# A minibinder against a phage tail assembly chaperone

The starting design is a 71-residue, three-helix minibinder that rests against its target, a phage tail assembly chaperone, through helix 1, helix 3 and the loop leading into helix 3. Nothing here is measured: all structures and outcomes are computed predictions.

Starting design: SPEERRAYERLRDRLAAYLVALGVKVDPDETRAKLARAGVNPEDQPAPVGMDESLALIVLDLVEKQLARLQ

Target: MKDLLNTSAALDDLLMDEDVLTNGRWIRPDPDRDLRILTKPLGDDYTDMQARLQRKAAQGFGGDTSRLPAAQKRQINAKCLIKHALVNVENCVIGGQELDFDAFCALIQEPRGQKLLGLAFIAANMATDADADELKEAEGN

Co-folded model of the target and the binder:
């Protein structure tokens, strides 16, 4: 009987953990900061919502989503990320106050929160990348 | 950690390749040279998930600064 669990031909590392898909993974998107973001991998639901919202917003441009202003695209991206990926945040300290998740989500939708939105997207992309499992082992447990 | 650094380097390379393919990067020849030394063909890289060009520029700037700190 072949040992299918310990063969070098095994492809298990190419599959995403079902718990990660459902509940997300804690990611530290900036190594110099204690900020941690719990985020699911980005998938079809993110992409489908993004396309729908961009198409709706582009009605004034004849449906041409390539003509949407950059700020509007970023706002749509933030909404899709909040709806389909972001689950929680820890150690988000601004002005001497720790923001809860709702306050964090509100801030990343504001123009002044653009870099924080960028960190959220770094986290989501890392949670989506197969090599993010190595980052989880290095940061936690 | 080395694993952390490699993850940031992969994201940086995907973002840089995406921006070069769109014609957005200010120094595309220098960026293409860096990617070629890393063995990365910009035309073969997938677009970063969930990002338009302006967000990709913000994220690339953040990742590059983080990589400089991780030496």
């Amino acid at each position: 009987m072949k040992d299918l669990l310990n063969t070098s031909a095994a492809l298990d590392d190419l599959l995403m953990d079902e718990d990660v898909l459902t509940n997300g993974r804690w990611i530290r998107p900036d190594p110099d900061r204690d900020l941690r973001i719990l985020t699911k991998p980005l998938g079809d639901d993110y992409t489908d919502m993004q396309a729908r919202l961009q198409r709706k917003a582009a009605q004034g441009f004849g449906g041409d989503t390539s003509r949407l202003p950059a700020a509007q695209k970023r706002q749509i991206n933030a909404k899709c990320l909040i709806k389909h990926a972001l689950v929680n945040v820890e150690n988000c300290v601004i002005g001497g106050q720790e923001l809860d998740f709702d306050a964090f989500c509100a801030l990343i939708q504001e123009p002044r929160g653009q870099k924080l939105l960028g960190l959220a997207f770094i986290a989501a992309n890392m949670a989506t990348d197969a090599d993010a499992d190595e980052l989880k082992e290095a940061e936690g447990n | 950690s080395p694993e952390e650094r490699r993850a940031y380097e992969r994201l940086r390379d995907r973002l840089a390749a995406y921006l070069v393919a769109l014609g957005v990067k200010v120094d595309p020849d220098e960026t293409r040279a860096k990617l070629a030394r890393a063995g990365v063909n910009p035309e073969d890289q997938p677009a970063p998930v969930g990002m338009d060009e302006s967000l990709a520029l913000i994220v690339l700037d953040l990742v590059e600064k983080q990589l400089a700190r991780l030496q």

The binder's Leu11, Val59, Leu62 and Val63 gather around target Ile122, while its Met51 and Leu55 meet target Phe121. Binder Tyr8 and the end of helix 3 hold the target loop around Pro31. In each step, the mutations are made in the best binder so far, called the parent.

## The contact helices and the loop before helix 3

Q: Where does the Leu11→Ala, Leu55→Glu, Leu62→Val variant land relative to the parent?

A: Far below it in predicted binding. Binder Leu11 and Leu62 lie against target Ile122, and binder Leu55 against target Asn77, Leu117 and Phe121. The variant cannot be placed reliably. Shrinking two hydrophobic side chains and charging a third plausibly undermines this patch, though no single mutation can be blamed. The parent stays.

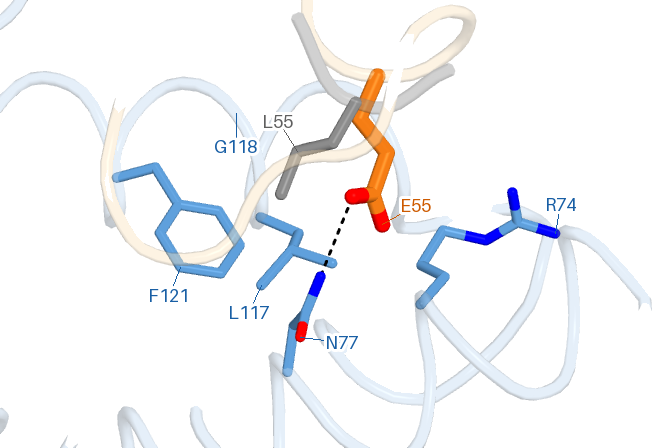
Leu55→Glu near target Asn77, Leu117 and Phe121, with the old side chain gray, the new one orange and target residues blue. Throughout, dashed lines are the polar contacts of just the one model drawn; the text goes by what most predictions agree on, which may be fewer bonds.

Q: Is binding better after Leu11→Phe, Asp52→Ala and Arg69→Lys, or not?

A: It is predicted to be far worse, and the set is dropped. In the parent, Leu11 touches target Ile122 and Asn125, Asp52 touches target Lys73, and Arg69 forms salt bridges with target Asp30 and Asp32. With no dependable model of the new complex, the contacts cannot identify the cause.

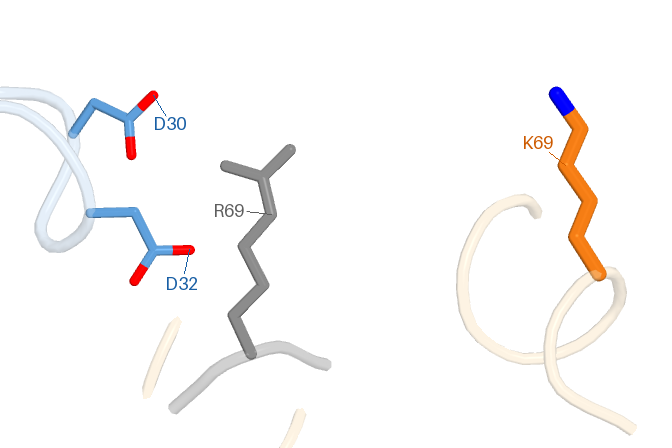
Arg69→Lys beside target Asp30 and Asp32, with the variant laid onto the parent's pose.

Q: Should Leu55→Phe be considered a gain-of-binding variant?

A: No, it is predicted to lose binding, so leucine stays. Leucine fits against target Asn77, Leu117 and Phe121, whereas the variant finds no convincing position. Phenylalanine is also hydrophobic, which suggests that size and shape matter here too.

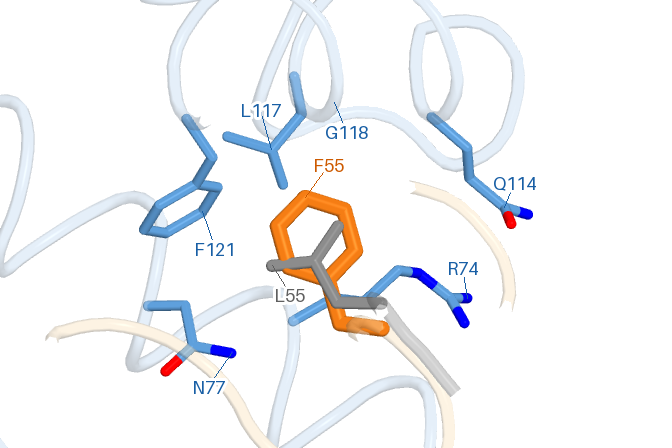
Leu55→Phe among target Arg74, Asn77, Leu117 and Phe121.

Q: Pro48→Asn: good idea or bad idea for binding?

A: A good idea: predicted affinity rises, and this becomes the parent. The loop proline has no lasting target contact, and asparagine only grazes target Thr47. Meanwhile binder Val49 loses contact with target Leu42, and binder Leu62 with target Gly118. These contacts hardly explain the gain; removing proline's backbone constraint may help the loop settle.

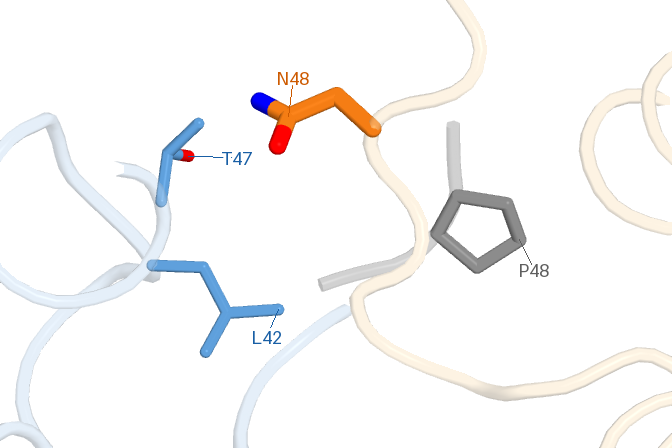
Pro48→Asn near target Leu42 and Thr47, with the old binder laid onto the new pose.

## The charged edges

Q: Is Arg10→Glu likely to make the binder stickier toward the target?

A: No, it is predicted to be far less sticky, so arginine stays. In this parent, Arg10 on helix 1 forms salt bridges with target Asp131 and Glu134. The variant has no trustworthy placement, probably because glutamate turns attraction to this acidic stretch into repulsion.

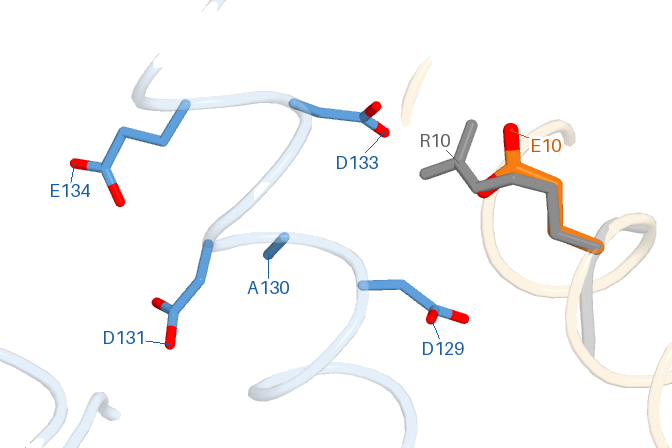
Arg10→Glu beside target Asp129, Asp131 and Glu134.

Q: Does Arg69→Lys alone affect how the binder binds the target?

A: It doesn't appear to: predicted binding is about the same, and the parent stays. Arginine, near the end of helix 3, pairs with target Asp30 and Asp32; lysine keeps only the latter. Elsewhere, binder Ile58 gains contact with target Gln114, while binder Glu3 and Arg10 lose target Glu134. Either positive side chain seems to serve, hinting that the earlier loss involving this mutation comes from binder position 11 or 52.

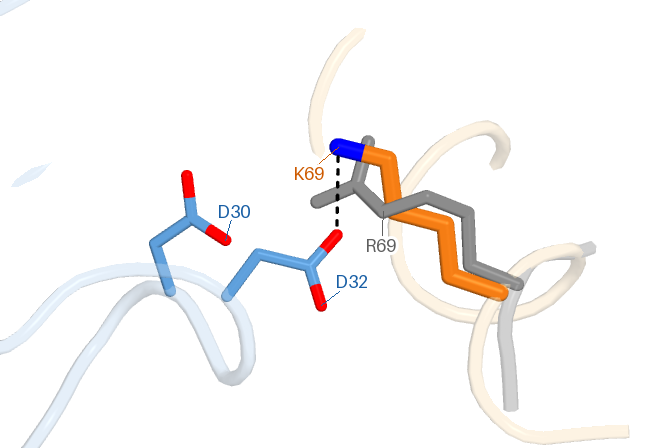
Arg69→Lys beside target Asp30 and Asp32.

## Helix 1, the loop and helix 3

Q: Where does the Ser1→Glu, Glu3→Thr, Met51→Glu variant land relative to the parent?

A: Far below it in the predictions, so it is discarded. In the parent, Ser1 has no regular partner, Glu3 touches target Glu134, and Met51 covers target Phe121. The variant's placement is uncertain. Putting a charge against that aromatic ring is a plausible cause, but it is not tested alone.

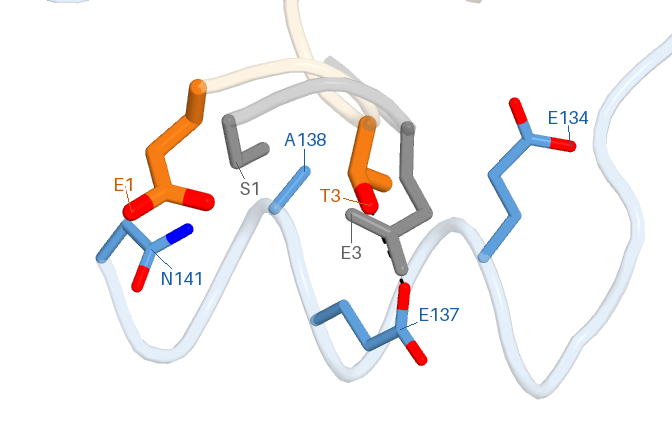
Glu3→Thr and Ser1→Glu with target Glu134, Glu137, Ala138 and Asn141.

Q: Is binding better after Arg14→Lys and Leu62→Gln, or not?

A: Better, yes, by prediction, and both are carried forward. On helix 1, Lys14 keeps arginine's salt bridge to target Asp129 and adds a hydrogen bond to target Asn125. On helix 3, Gln62 skims target Lys115 and Ile122 as leucine does, and also brushes target Leu119. Binder Glu3 loses target Glu134, and binder Ser54 its hydrogen bond to target Arg74. The shorter lysine may suit its polar neighbours, but the credit cannot be divided.

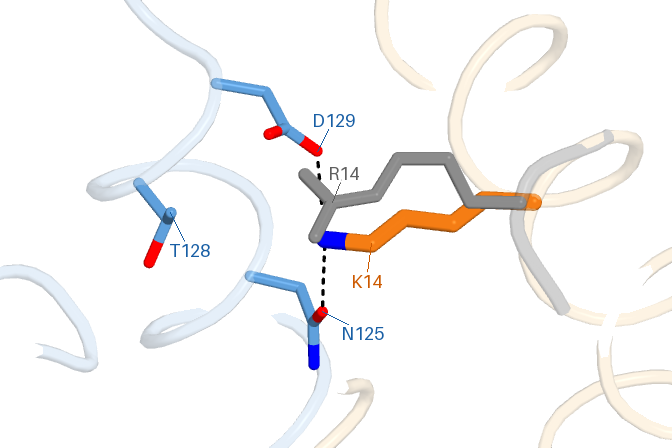
Arg14→Lys beside target Asn125, Thr128 and Asp129.

Q: Should Val40→Arg with Gln66→Arg be considered a gain-of-binding variant?

A: No, the predicted effect is neutral, and neither is kept. Binder position 40, in a loop, makes no lasting contact either way. Binder Gln66 touches target Asp30 and Pro31; arginine forms a salt bridge with that aspartate but sits near the like-charged target Arg33. Binder Arg69 loses its own bridge to target Asp30, and binder Tyr8 loses contacts with target Arg28 and Pro29, so gains and losses may cancel.

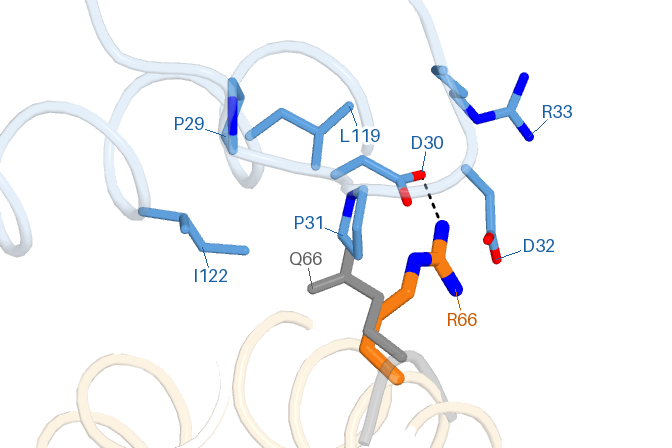
Gln66→Arg near target Asp30, Pro31, Asp32 and Arg33.

Q: Ala7→Arg, Ile58→Val and Gln62→Val: good idea or bad idea for binding?

A: Neither, really. Modelled binding holds steady, and the parent stays. Binder position 7 gives up a faint contact with target Met126, position 58 loosens against target Gln114, and position 62 now brushes only target Ile122. These side chains appear peripheral in this parent.

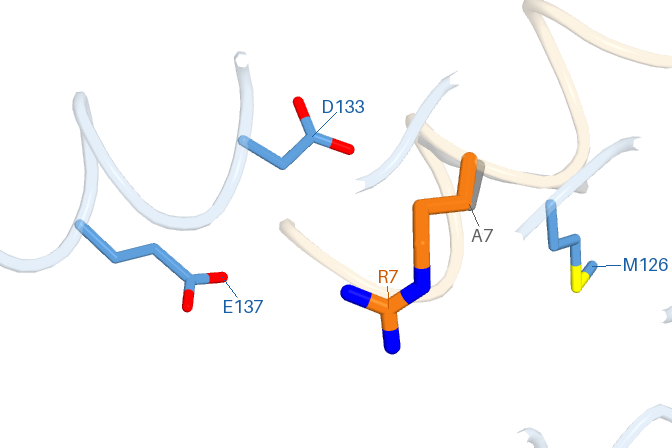
Ala7→Arg with target Met126, Asp133 and Glu137.

## Along helix 3 and its entry loop

Q: Is Leu55→Ser likely to make the binder stickier toward the target?

A: No, it is expected to be less sticky, and leucine is retained. Leucine nestles against target Arg74, Leu117 and Phe121, while serine scarcely reaches the arginine and phenylalanine. A small polar side chain presumably leaves this hydrophobic surface poorly covered.

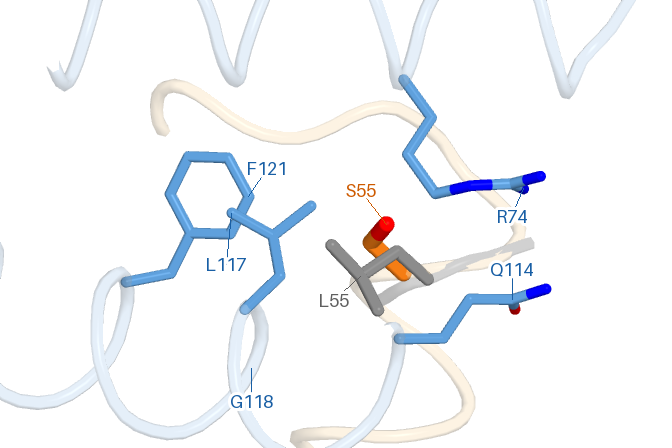
Leu55→Ser among target Arg74, Leu117 and Phe121.

Q: Do Val59→Ala and Gln66→Met affect how the binder binds the target?

A: They seem to: predicted binding weakens, so both are dropped. Binder position 59 keeps target Ile122 but trades target Gly118 for Phe121. Methionine keeps target Asp30 and Pro31 and adds Pro29. Other contacts shift too: binder Ser54 regains its hydrogen bond to target Arg74, while binder Tyr8 and Val49 lose theirs to target Arg28 and Asn125, respectively. The binder may be settling less favorably, through either mutation or both.

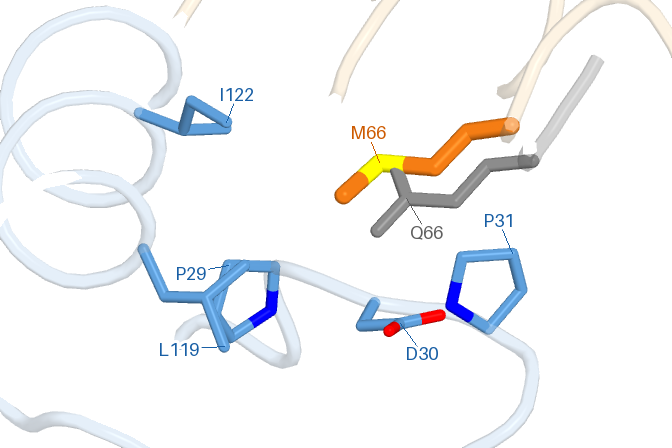
Gln66→Met near target Pro29, Asp30 and Pro31.

Q: Where does the Asp52→Trp variant land relative to the parent?

A: Far below it in computed binding, so aspartate stays. This loop residue lies against target Lys73 and Arg74, where a small acidic side chain is a natural match. Tryptophan yields no reliable complex; lost charge, added bulk or both could be responsible.

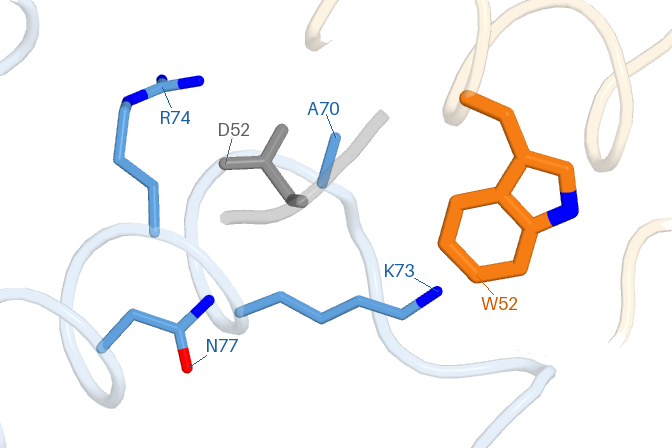
Asp52→Trp near target Lys73, Arg74 and Asn77, with the variant laid onto the parent's pose.

Q: Is binding better after Gln66→Ser, or not?

A: Yes, it is predicted to be better, and this becomes the parent. Glutamine touches target Asp30 and Pro31, serine only the proline, so added contact is not the explanation. A short side chain may leave the target loop more room. That would fit the lack of gain with arginine and methionine, although each comes with another mutation.

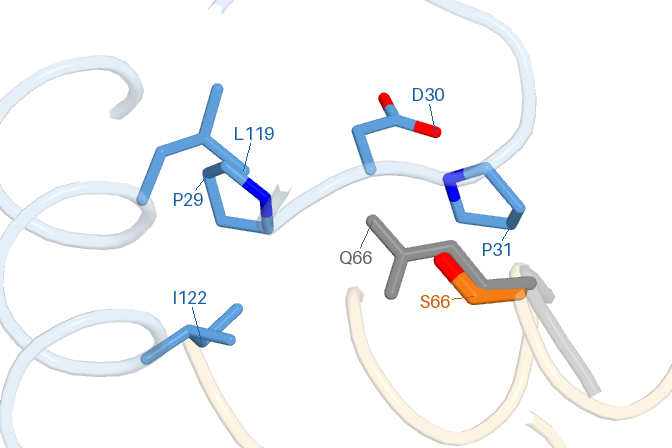
Gln66→Ser near target Pro29, Asp30 and Pro31.

## Across the binding face

Q: Should Leu11→Gln with Ile58→Ala and Asp61→Glu be considered a gain-of-binding variant?

A: No, it is predicted to lose binding and is set aside. Binder Gln11 keeps leucine's contacts with target Ile122 and Asn125, adds target Met126 and hydrogen-bonds to target Asp129. Binder Ala58 no longer reaches target Gln114, and position 61 stays out of contact. Binder Arg10 and Ser66 gain polar contacts, but its Glu4 loses a salt bridge to target Arg28, and its Tyr8 loses hydrogen bonds to the backbone of target Pro29 and Asp30. The new bonds apparently do not repay these losses or the cost of burying a polar group.

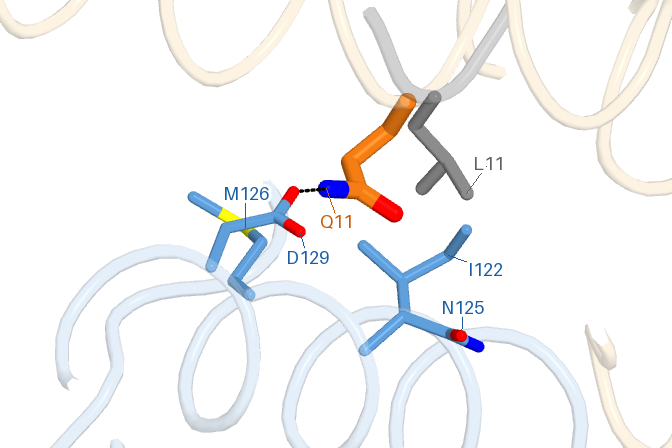
Leu11→Gln among target Ile122, Asn125, Met126 and Asp129.

Q: Tyr8→Arg and Leu55→Gln: good idea or bad idea for binding?

A: A bad idea: predicted binding drops sharply, and the parent stays. Binder Tyr8 hydrogen-bonds to the backbone of target Arg28, Pro29 and Asp30 and rests against target Pro29, Pro31 and Met126. Binder Leu55 meets target Arg74, Leu117 and Phe121. Replacing both leaves no credible bound arrangement, probably because separate anchors go at once.

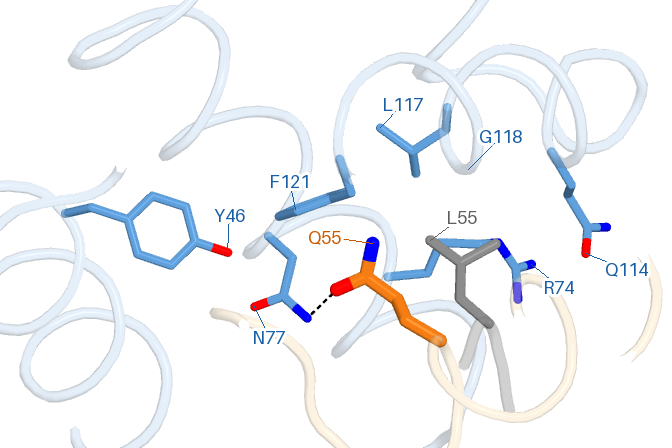
Leu55→Gln among target Arg74, Leu117 and Phe121.

Q: Are Glu3→Ala, Lys34→Arg and Glu43→Asp likely to make the binder stickier toward the target?

A: Yes, it is predicted to be stickier, and all three are kept. Binder Glu3 only grazes target Glu137, whereas alanine settles against it. Binder positions 34, on helix 2, and 43, in a loop, have no persistent target contact before or after. Removing a negative charge beside the target's acidic end is a reasonable explanation, though no variant isolates it.

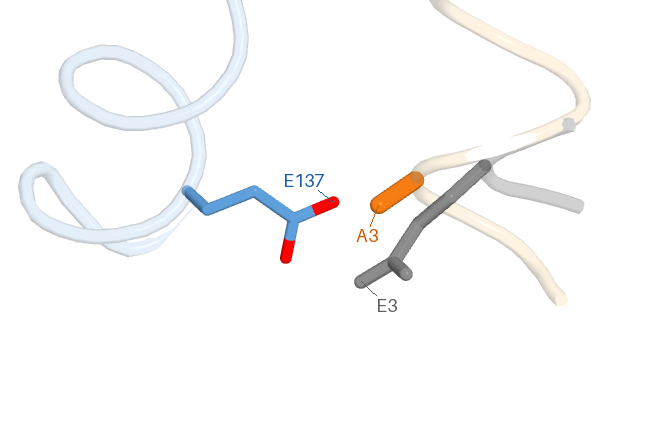
Glu3→Ala beside target Glu137.

Q: Do Gly50→Val, Ser54→Phe and Leu70→Met affect how the binder binds the target?

A: They seem to: predicted binding weakens greatly, and none is kept. In the parent, the Gly50 backbone hydrogen-bonds to target Tyr46 and Asn77, Ser54 brushes target Ala70, and Leu70 touches target Pro31. The variant cannot be positioned with confidence. Valine may crowd or distort the closely fitted loop, but the other mutations could contribute.

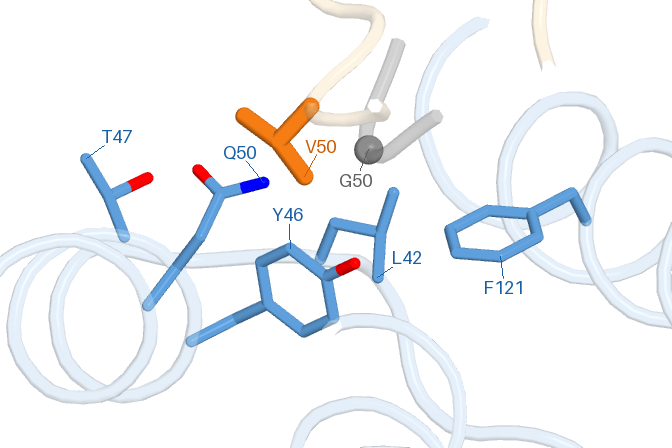
Gly50→Val near target Leu42, Tyr46, Thr47 and Phe121.

## The whole interface

The best design overall: SPAERRAYERLRDKLAAYLVALGVKVDPDETRARLARAGVNPDDQPANVGMDESLALIVLDQVEKSLARLQ

It carries Glu3→Ala, Arg14→Lys, Lys34→Arg, Glu43→Asp, Pro48→Asn, Leu62→Gln and Gln66→Ser. Its predicted binding is far better than the starting design's, and its interface is modelled with confidence.

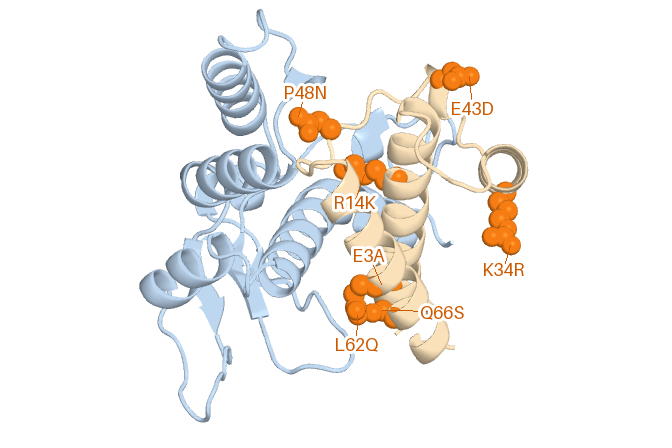
The final complex, with the target pale blue, the binder pale orange and side chains that differ from the start as orange spheres.

The predictions favor a hydrophobic center. Binder Leu11, Val59 and Val63 cover target Ile122, while binder Met51 and Leu55 cover target Phe121. Position 55 gives the clearest evidence, with leucine preferred to both bulky phenylalanine and small, polar serine.

Around this center, they favor complementary charge: binder Arg10 and Lys14 toward target Asp129, binder Asp52 beside target Lys73, and arginine or lysine at binder position 69 toward target Asp32. A neutral residue at binder position 3 may also help.

At the target's Pro31 loop, they favor a short serine at binder position 66, with binder Tyr8 supplying a ring and hydrogen bonds to the target backbone. In the binder's own loop, they favor Asn48, which ends up hydrogen-bonded to target Thr47 and Gln50, and probably the close backbone approach of binder Gly50.

They argue against glutamate at binder position 10, tryptophan at 52, and the larger or more polar replacements tried at 55. Replacing binder Tyr8, Leu11, Gly50, Met51 or Val59 also looks risky, although that evidence comes only from combined mutations.